Designing a minibinder against spermidine synthase

The target is spermidine synthase from Myxococcia: MQEDQVIERVTLPDGKEMVLLRWETHIAIEVGGRPLMSSHDHGSEDELGRVVAERVADVAEPRVLIGGLGLGFTLRAALDGLPPTAQVVVAELVPAVVRWNREEHGELAGRPLDDPRVEVLVEDVGQVIRRSKQAFDAIVLDVDNGPDALVHKHNASLYMRAGLNRARLALRPGGLLAVWSAFASKTTTTLLEAVGFDVELTRASSTLPGAPRYYIWLAYRS

The starting binder has 94 residues: SSEVISENLKEEFKELINEADKLKKILKKMKKPKSVKERIHLDNVKITLYNAIDYVEFLEEYKPEYFDEENKKLIKELKEKLKEARELLDEKGL

Structure prediction before any mutation:
Amino acid sequence: MQEDQVIERVTLPDGKEMVLLRWETHIAIEVGGRPLMSSHDHGSEDELGRVVAERVADVAEPRVLIGGLGLGFTLRAALDGLPPTAQVVVAELVPAVVRWNREEHGELAGRPLDDPRVEVLVEDVGQVIRRSKQAFDAIVLDVDNGPDALVHKHNASLYMRAGLNRARLALRPGGLLAVWSAFASKTTTTLLEAVGFDVELTRASSTLPGAPRYYIWLAYRS
Amino acid sequence: SSEVISENLKEEFKELINEADKLKKILKKMKKPKSVKERIHLDNVKITLYNAIDYVEFLEEYKPEYFDEENKKLIKELKEKLKEARELLDEKGL
Repeated sequence: MQEDQVIERVTLPDGKEMVLLRWETHIAIEVGGRPLMSSHDHGSEDELGRVVAERVADVAEPRVLIGGLGLGFTLRAALDGLPPTAQVVVAELVPAVVRWNREEHGELAGRPLDDPRVEVLVEDVGQVIRRSKQAFDAIVLDVDNGPDALVHKHNASLYMRAGLNRARLALRPGGLLAVWSAFASKTTTTLLEAVGFDVELTRASSTLPGAPRYYIWLAYRS
Repeated sequence: SSEVISENLKEEFKELINEADKLKKILKKMKKPKSVKERIHLDNVKITLYNAIDYVEFLEEYKPEYFDEENKKLIKELKEKLKEARELLDEKGL
């Protein structure tokens, strides 16, 4: 009978606790006692990174912003599909998450932070977006499990009309905003369209049996 | 438009009510995990439940202008079902 082994605890700015834990061979991140991600079930992260890399494949020197690092799987998948000329900016608000990916746990996703195409900003992705004008060919939002699972209230503004418009302005023409969610939110689709995006919603599932479905909005700036 | 978003919310709430009922059925049968596969299944069920709770809280806080009388009834029903699912999780020590 196995119990959770706490590897590290950190207190987030809102007072919630983020925990890196082990259960047998399983490594996971939890916030406020709620699981966020797993070393053994990362199919949604893999698909998100893969699709983003695929959709900028025709750009000679793509510049990609990834909001949220987690255990590094989205970044790993994006890097595997991006050309050597790509520039990938990762915005991760929690310094401990960056450190975990630079230390022994970086091996989980094949050490994506060691890739020379990667720049890490220990910063709120919303702030990176707000100061950016036509700077990115793709922006990936994978913070706090998307608009349907808002662990931190200040991330809510990313999914409101004003935040989505700022993301649109940060994209180059033809650029892509990719948003992950556990739910097929017609409300999110409607807001993205209202801001001016051309929107495709895709459905995918984890590779593991019985895993819940997830959804990826692909929103293109004209 | 405000009317389109209000109608979309009704459909979202009905779908979430169905998902909450499915979660309750799963949780009634669930036991403490004995393998990594079972632990991942438990985590996925918990993620689905907490995501729904957080989404409802988000909508109430940031989108209340879209709540007509039908949406208010649906979200009340949904909150009750999510609370029941949360209680099942707690009762089982999961």

The binder's first helix lies against target F183 and the stretch from S185 to T190. Its second helix crosses the target strands bearing W23, E30, R34 and P35, and reaches toward target M160. All structures and outcomes here are computed rather than measured, with each effect drawn from a comparison of predicted interfaces. Every candidate carries mutations made in the current lead, the best binder so far.

1. How should the N8A, E12D candidate rank against the starting design in predicted binding? Above it, so it becomes the current lead. A8 gives up a hydrogen bond to target T190 and rests against K186 and T187. D12 keeps the glutamate's hydrogen bonds to target S185, T187 and the backbone of K186 and T187, while also packing against K186. The shorter acid may draw the helix closer, though this pair alone cannot assign the credit.

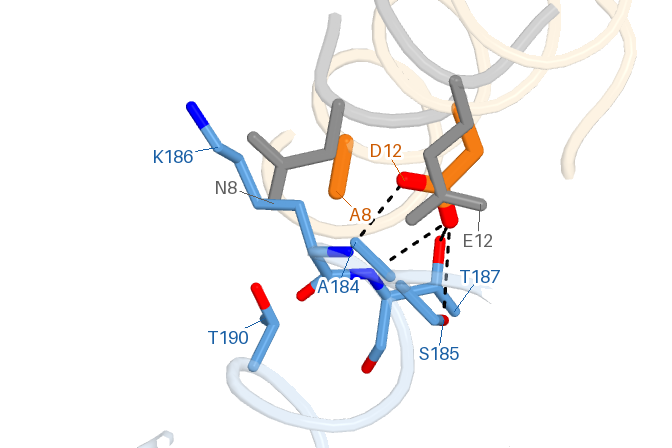
N8A and E12D beside target S185, K186, T187 and T190, with old side chains gray, new ones orange and target residues blue. The close-ups each come from a single predicted structure, whose polar contacts are dashed; the discussion ignores those that don't recur across predictions.

2. Is the D43F, T48K candidate predicted to be a stronger binder? Yes, stronger, and both mutations carry forward. Binder D43 sits near the like charge of target E30, whereas F43 removes that charge and covers target P35, M37 and S38. T48 has no lasting contact, but K48 hydrogen-bonds to the target backbone at A182 and R213 and lies along F183 and P212. Either change could account for the gain.

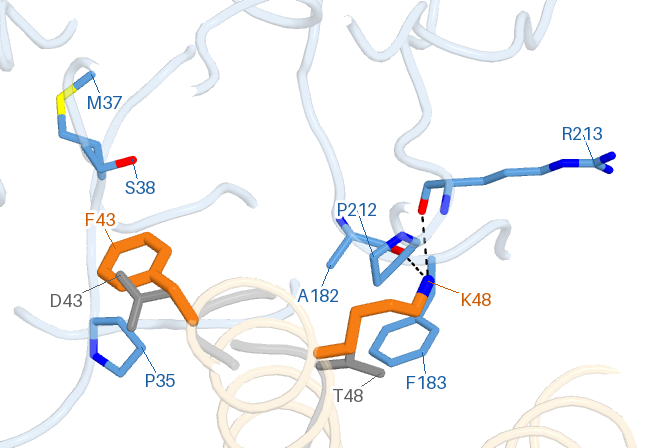
D43F and T48K with target P35, M37, S38, A182, F183, P212 and R213.

3. Would you keep the D12R, V36Q candidate or drop it? Drop it; predicted binding suffers greatly. R12 touches target F183 but abandons the aspartate's hydrogen bonds to S185 through T187, and the binder shifts. Where V36 only leans on target H26, Q36 hydrogen-bonds along E24 to H26. Those new bonds apparently cannot make up for the lost anchor on the first helix.

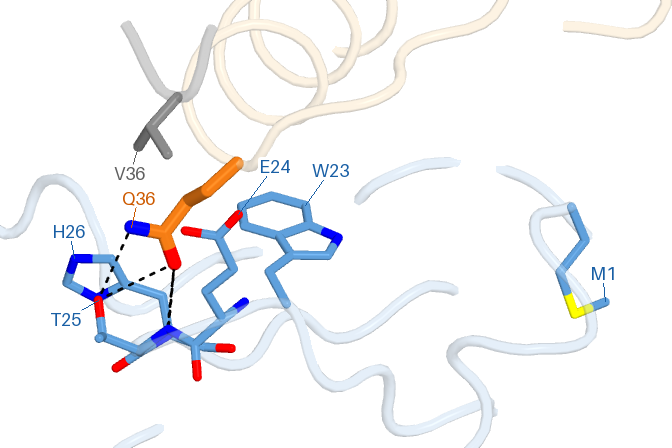
V36Q beside target W23, E24, T25 and H26.

4. Is predicted binding preserved, improved or reduced following K46M and E61D? Sharply reduced, so neither stays. In the current lead, K46 rests on target P35 and E61 only grazes target K153. The candidate cannot be placed reliably on the target, so its contacts are unknown, and the modest old ones do not explain so large a loss.

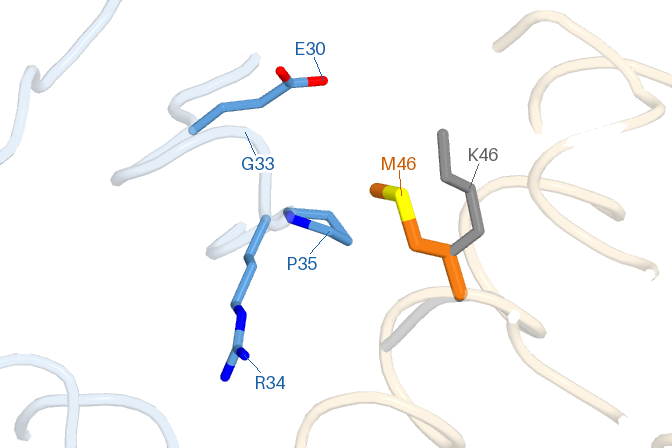
K46M near target E30, R34 and P35, with the candidate laid onto the earlier design's pose.

5. Where does the L9V, D54G candidate rank in modelled binding? Level with the current lead, which stays. V9 keeps the leucine's packing and backbone hydrogen bond with target T187. G54 loses the salt bridge to target R34 and just brushes P147 and V151, which suggests that this bridge contributes little.

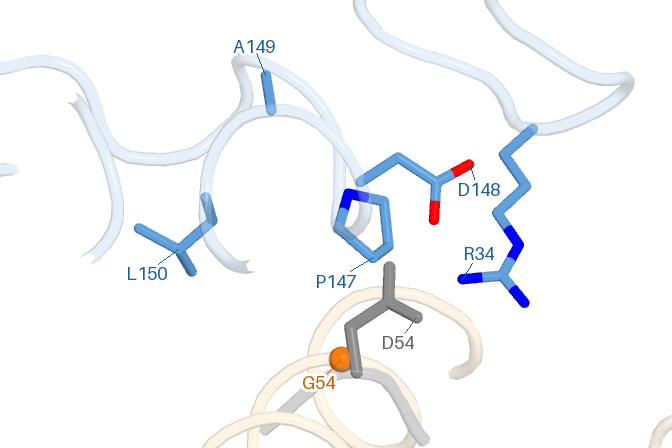
D54G with target R34 and P147 through L150.

6. Is the A52R, I53V candidate expected to bind more strongly? No, about as well, and it is set aside. A52 sits against target F183, while the much longer arginine only skims D144, A182 and F183. V53 loses the isoleucine's faint touch on target R34. The binder shifts, gaining contacts with target F183 through its first helix and losing others at L208 and Y214, perhaps an even trade.

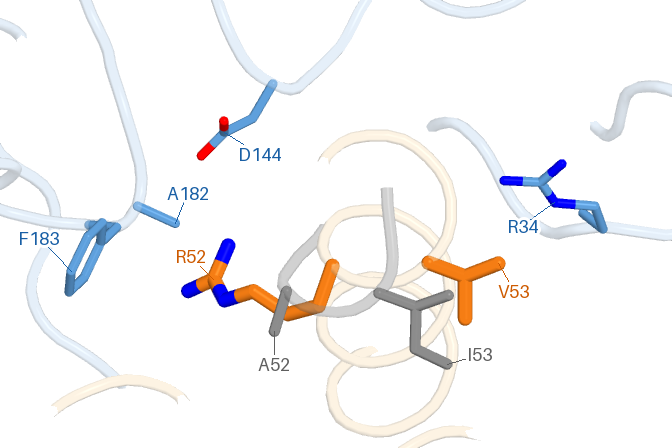
A52R and I53V near target R34, D144, A182 and F183.

7. Should the R39F, F43L candidate be kept or dropped? Dropped; computed binding falls steeply. F39 still meets target W23 but cannot form the arginine's salt bridge with D4. L43 holds target P35 and S38 but loses M37. The missing charge pair, the smaller nonpolar surface or both may be responsible.

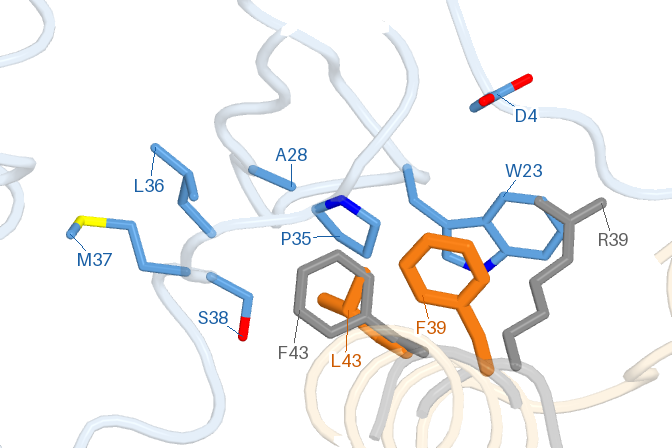
R39F and F43L with target D4, W23, P35, M37 and S38.

8. Does D12E preserve, improve or reduce predicted binding? It reduces it greatly, so D12 stays. Glutamate still hydrogen-bonds to target S185 and T187, but loses the packing and backbone bond at K186, and binder L9 loses its backbone bond to target T187. The charge is unchanged, so one extra methylene seems to spoil the fit at the start of this target helix. This also suggests that E12D helps the first candidate.

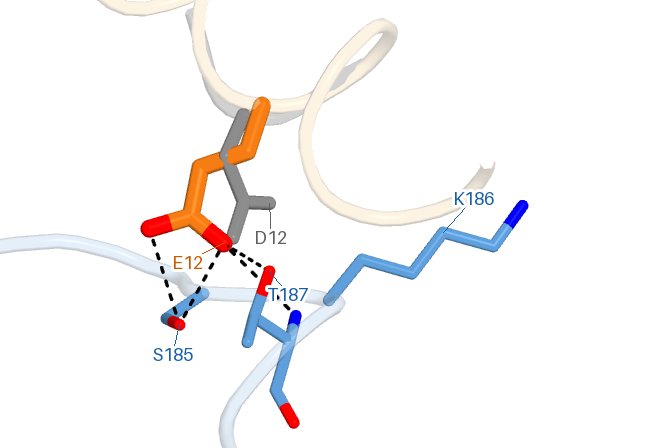
D12E beside target S185, K186 and T187.

9. How does the I5V, A8T candidate compare with the current lead in predicted binding? Level with it, and neither mutation is adopted. The smaller V5 keeps target L191 but loses T190. T8 retains the alanine's contacts with target K186 and T187 and adds a hydrogen bond to T187. These changes may be minor or may offset each other.

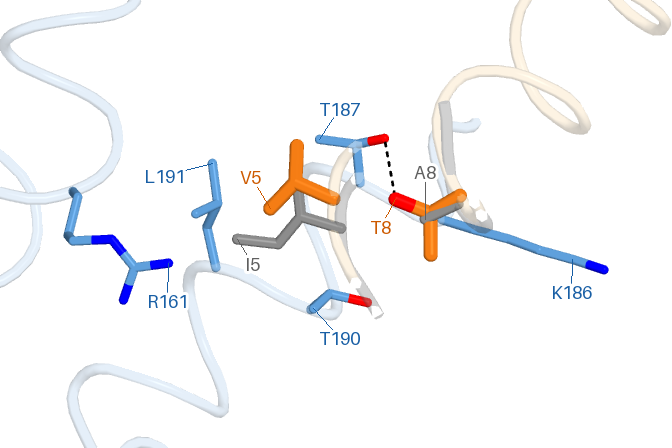
I5V and A8T with target K186, T187, T190 and L191.

10. Is the I40L, K48R candidate a stronger binder in the prediction? No, weaker, and the current lead stands. L40 keeps target H40 but loses D41 and L208. R48 bonds to the target backbone at A182 but, unlike lysine, misses R213. Its broad guanidinium group may fit less well between these loops, although both positions lose contacts.

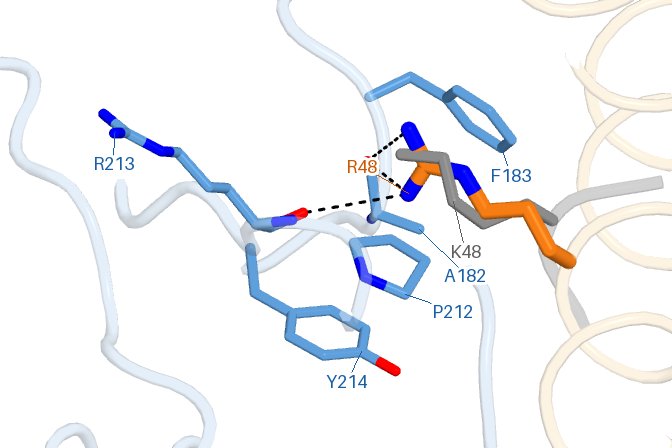
K48R among target A182, F183, P212, R213 and Y214.

11. Would you keep or drop the E11K, F43L candidate? Drop it; modelled binding is far worse. E11 forms a salt bridge with target K186, whereas K11 shares that residue's charge and finds no stable partner. L43 retains only target P35, losing M37 and S38, and the binder adopts a different pose. Both losses plausibly contribute.

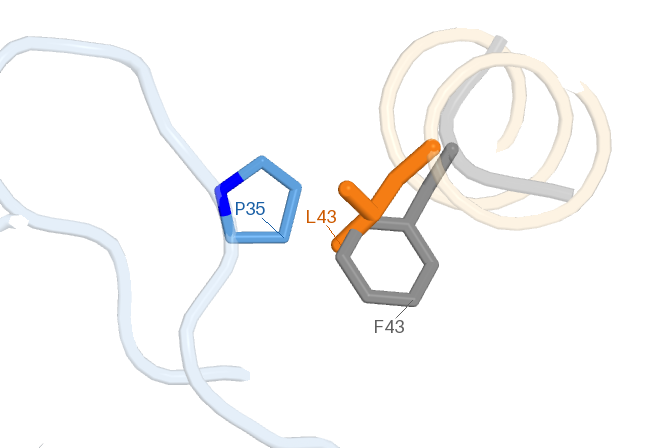
F43L beside target P35, with the old binder laid onto the new pose.

12. Is computed binding preserved, improved or reduced after L16T and F43L? Reduced, so both are discarded. The small, polar T16 loses the leucine's contact with target F183. L43 keeps target P35 but trades M37 and S38 for W23 and H40. All three candidates carrying F43L fare worse, which hints that the ring matters, though none tests that mutation alone.

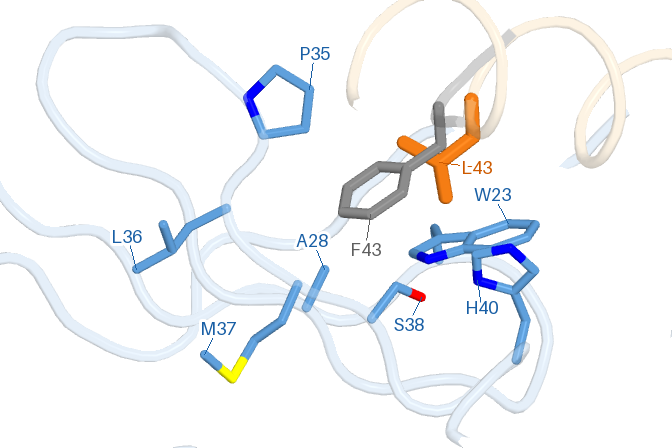
F43L with target W23, P35, M37, S38 and H40.

13. How should the L59F candidate rank in predicted binding? Above the current lead, which it replaces. L59 makes no consistent target contact, while F59 reaches target M160. Binder K63 also meets that methionine as binder Y62 leaves it. Aromatic rings pack well against methionine, a likely reason for the gain.

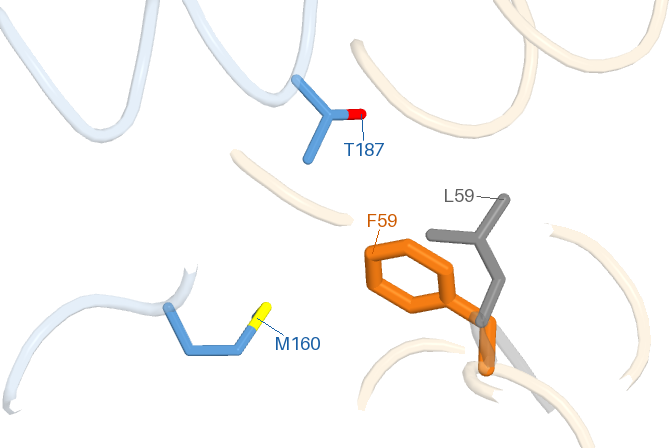
L59F with target M160 and T187.

14. Is the I47K candidate predicted to bind more tightly? No, about as well, so I47 remains. The isoleucine rests on target P35. Lysine instead hydrogen-bonds to target N145 and the L36 backbone and lies against W180 and Y214. The cost of taking a charged group out of water may cancel the benefit of these contacts.

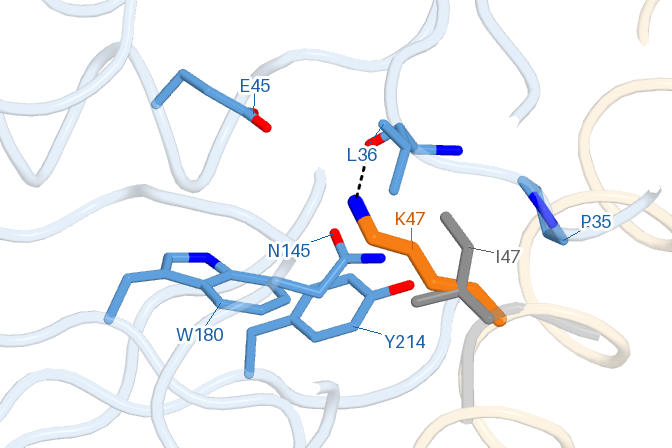
I47K among target P35, L36, N145, W180 and Y214.

15. Is F43E a mutation to keep or to drop? Drop it; expected binding suffers badly. F43 spreads over target A28 and P35 through S38, while E43 keeps only P35 and adds a hydrogen bond to H40. Losing the ring's broad packing is the likely cause, and returning an acid to the vicinity of target E30 may add to it.

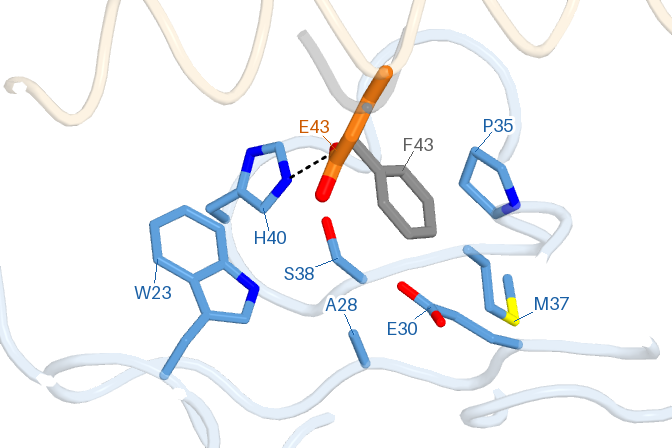
F43E with target A28, E30, P35, M37, S38 and H40.

16. Does I40L leave predicted binding preserved, improved or reduced? Preserved, and the current lead is unchanged. Leucine keeps target H40 and L208 and exchanges D41 for H26. This tolerance points toward K48R, or the combination, as the trouble in the tenth candidate, although that one lacks F59.

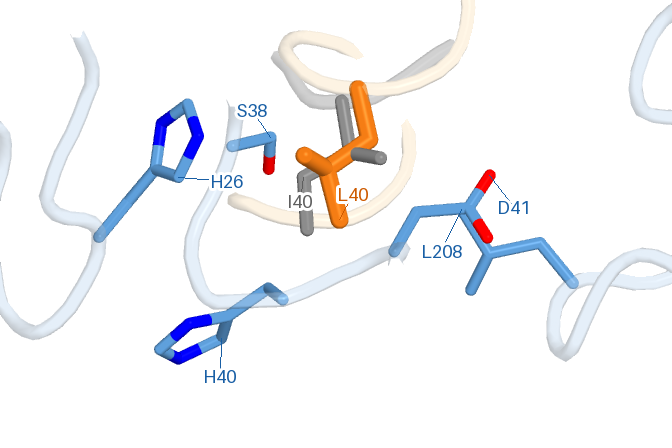
I40L beside target H26, H40, D41 and L208.

The best design overall is the thirteenth candidate, which carries N8A, E12D, D43F, T48K and L59F and is predicted to bind far better than the starting design.

Its sequence is: SSEVISEALKEDFKELINEADKLKKILKKMKKPKSVKERIHLFNVKIKLYNAIDYVEFFEEYKPEYFDEENKKLIKELKEKLKEARELLDEKGL

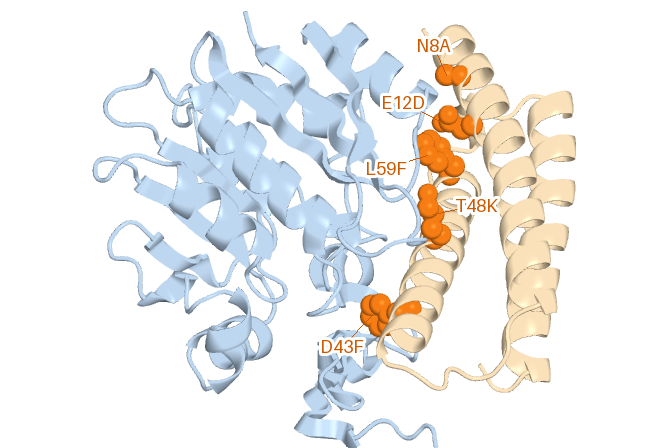
The whole final complex, with the target pale blue, the binder pale orange and the side chains that differ from the start as orange spheres.

The predictions most clearly favor three binder residues: a short aspartate at 12 to hydrogen-bond with target S185 through T187, a phenylalanine at 43 to cover the target strand from P35 to S38, and a phenylalanine at 59 to reach target M160. Evidence from paired mutations also supports a lysine at 48 bridging the target backbone at A182 and R213. More tentatively, it supports keeping binder E11, L16 and R39 against target K186, F183 and D4, respectively.

Binder position 40 accepts isoleucine or leucine, and 47 accepts isoleucine or lysine, while 5, 8, 9 and 52 through 54 tolerate the pairs tried. The predictions argue against a longer side chain at 12, an acid or probably a smaller nonpolar residue at 43, and the combination of K46M with E61D. They appear to reward side chains of fitting length and shape more than extra hydrogen bonds alone.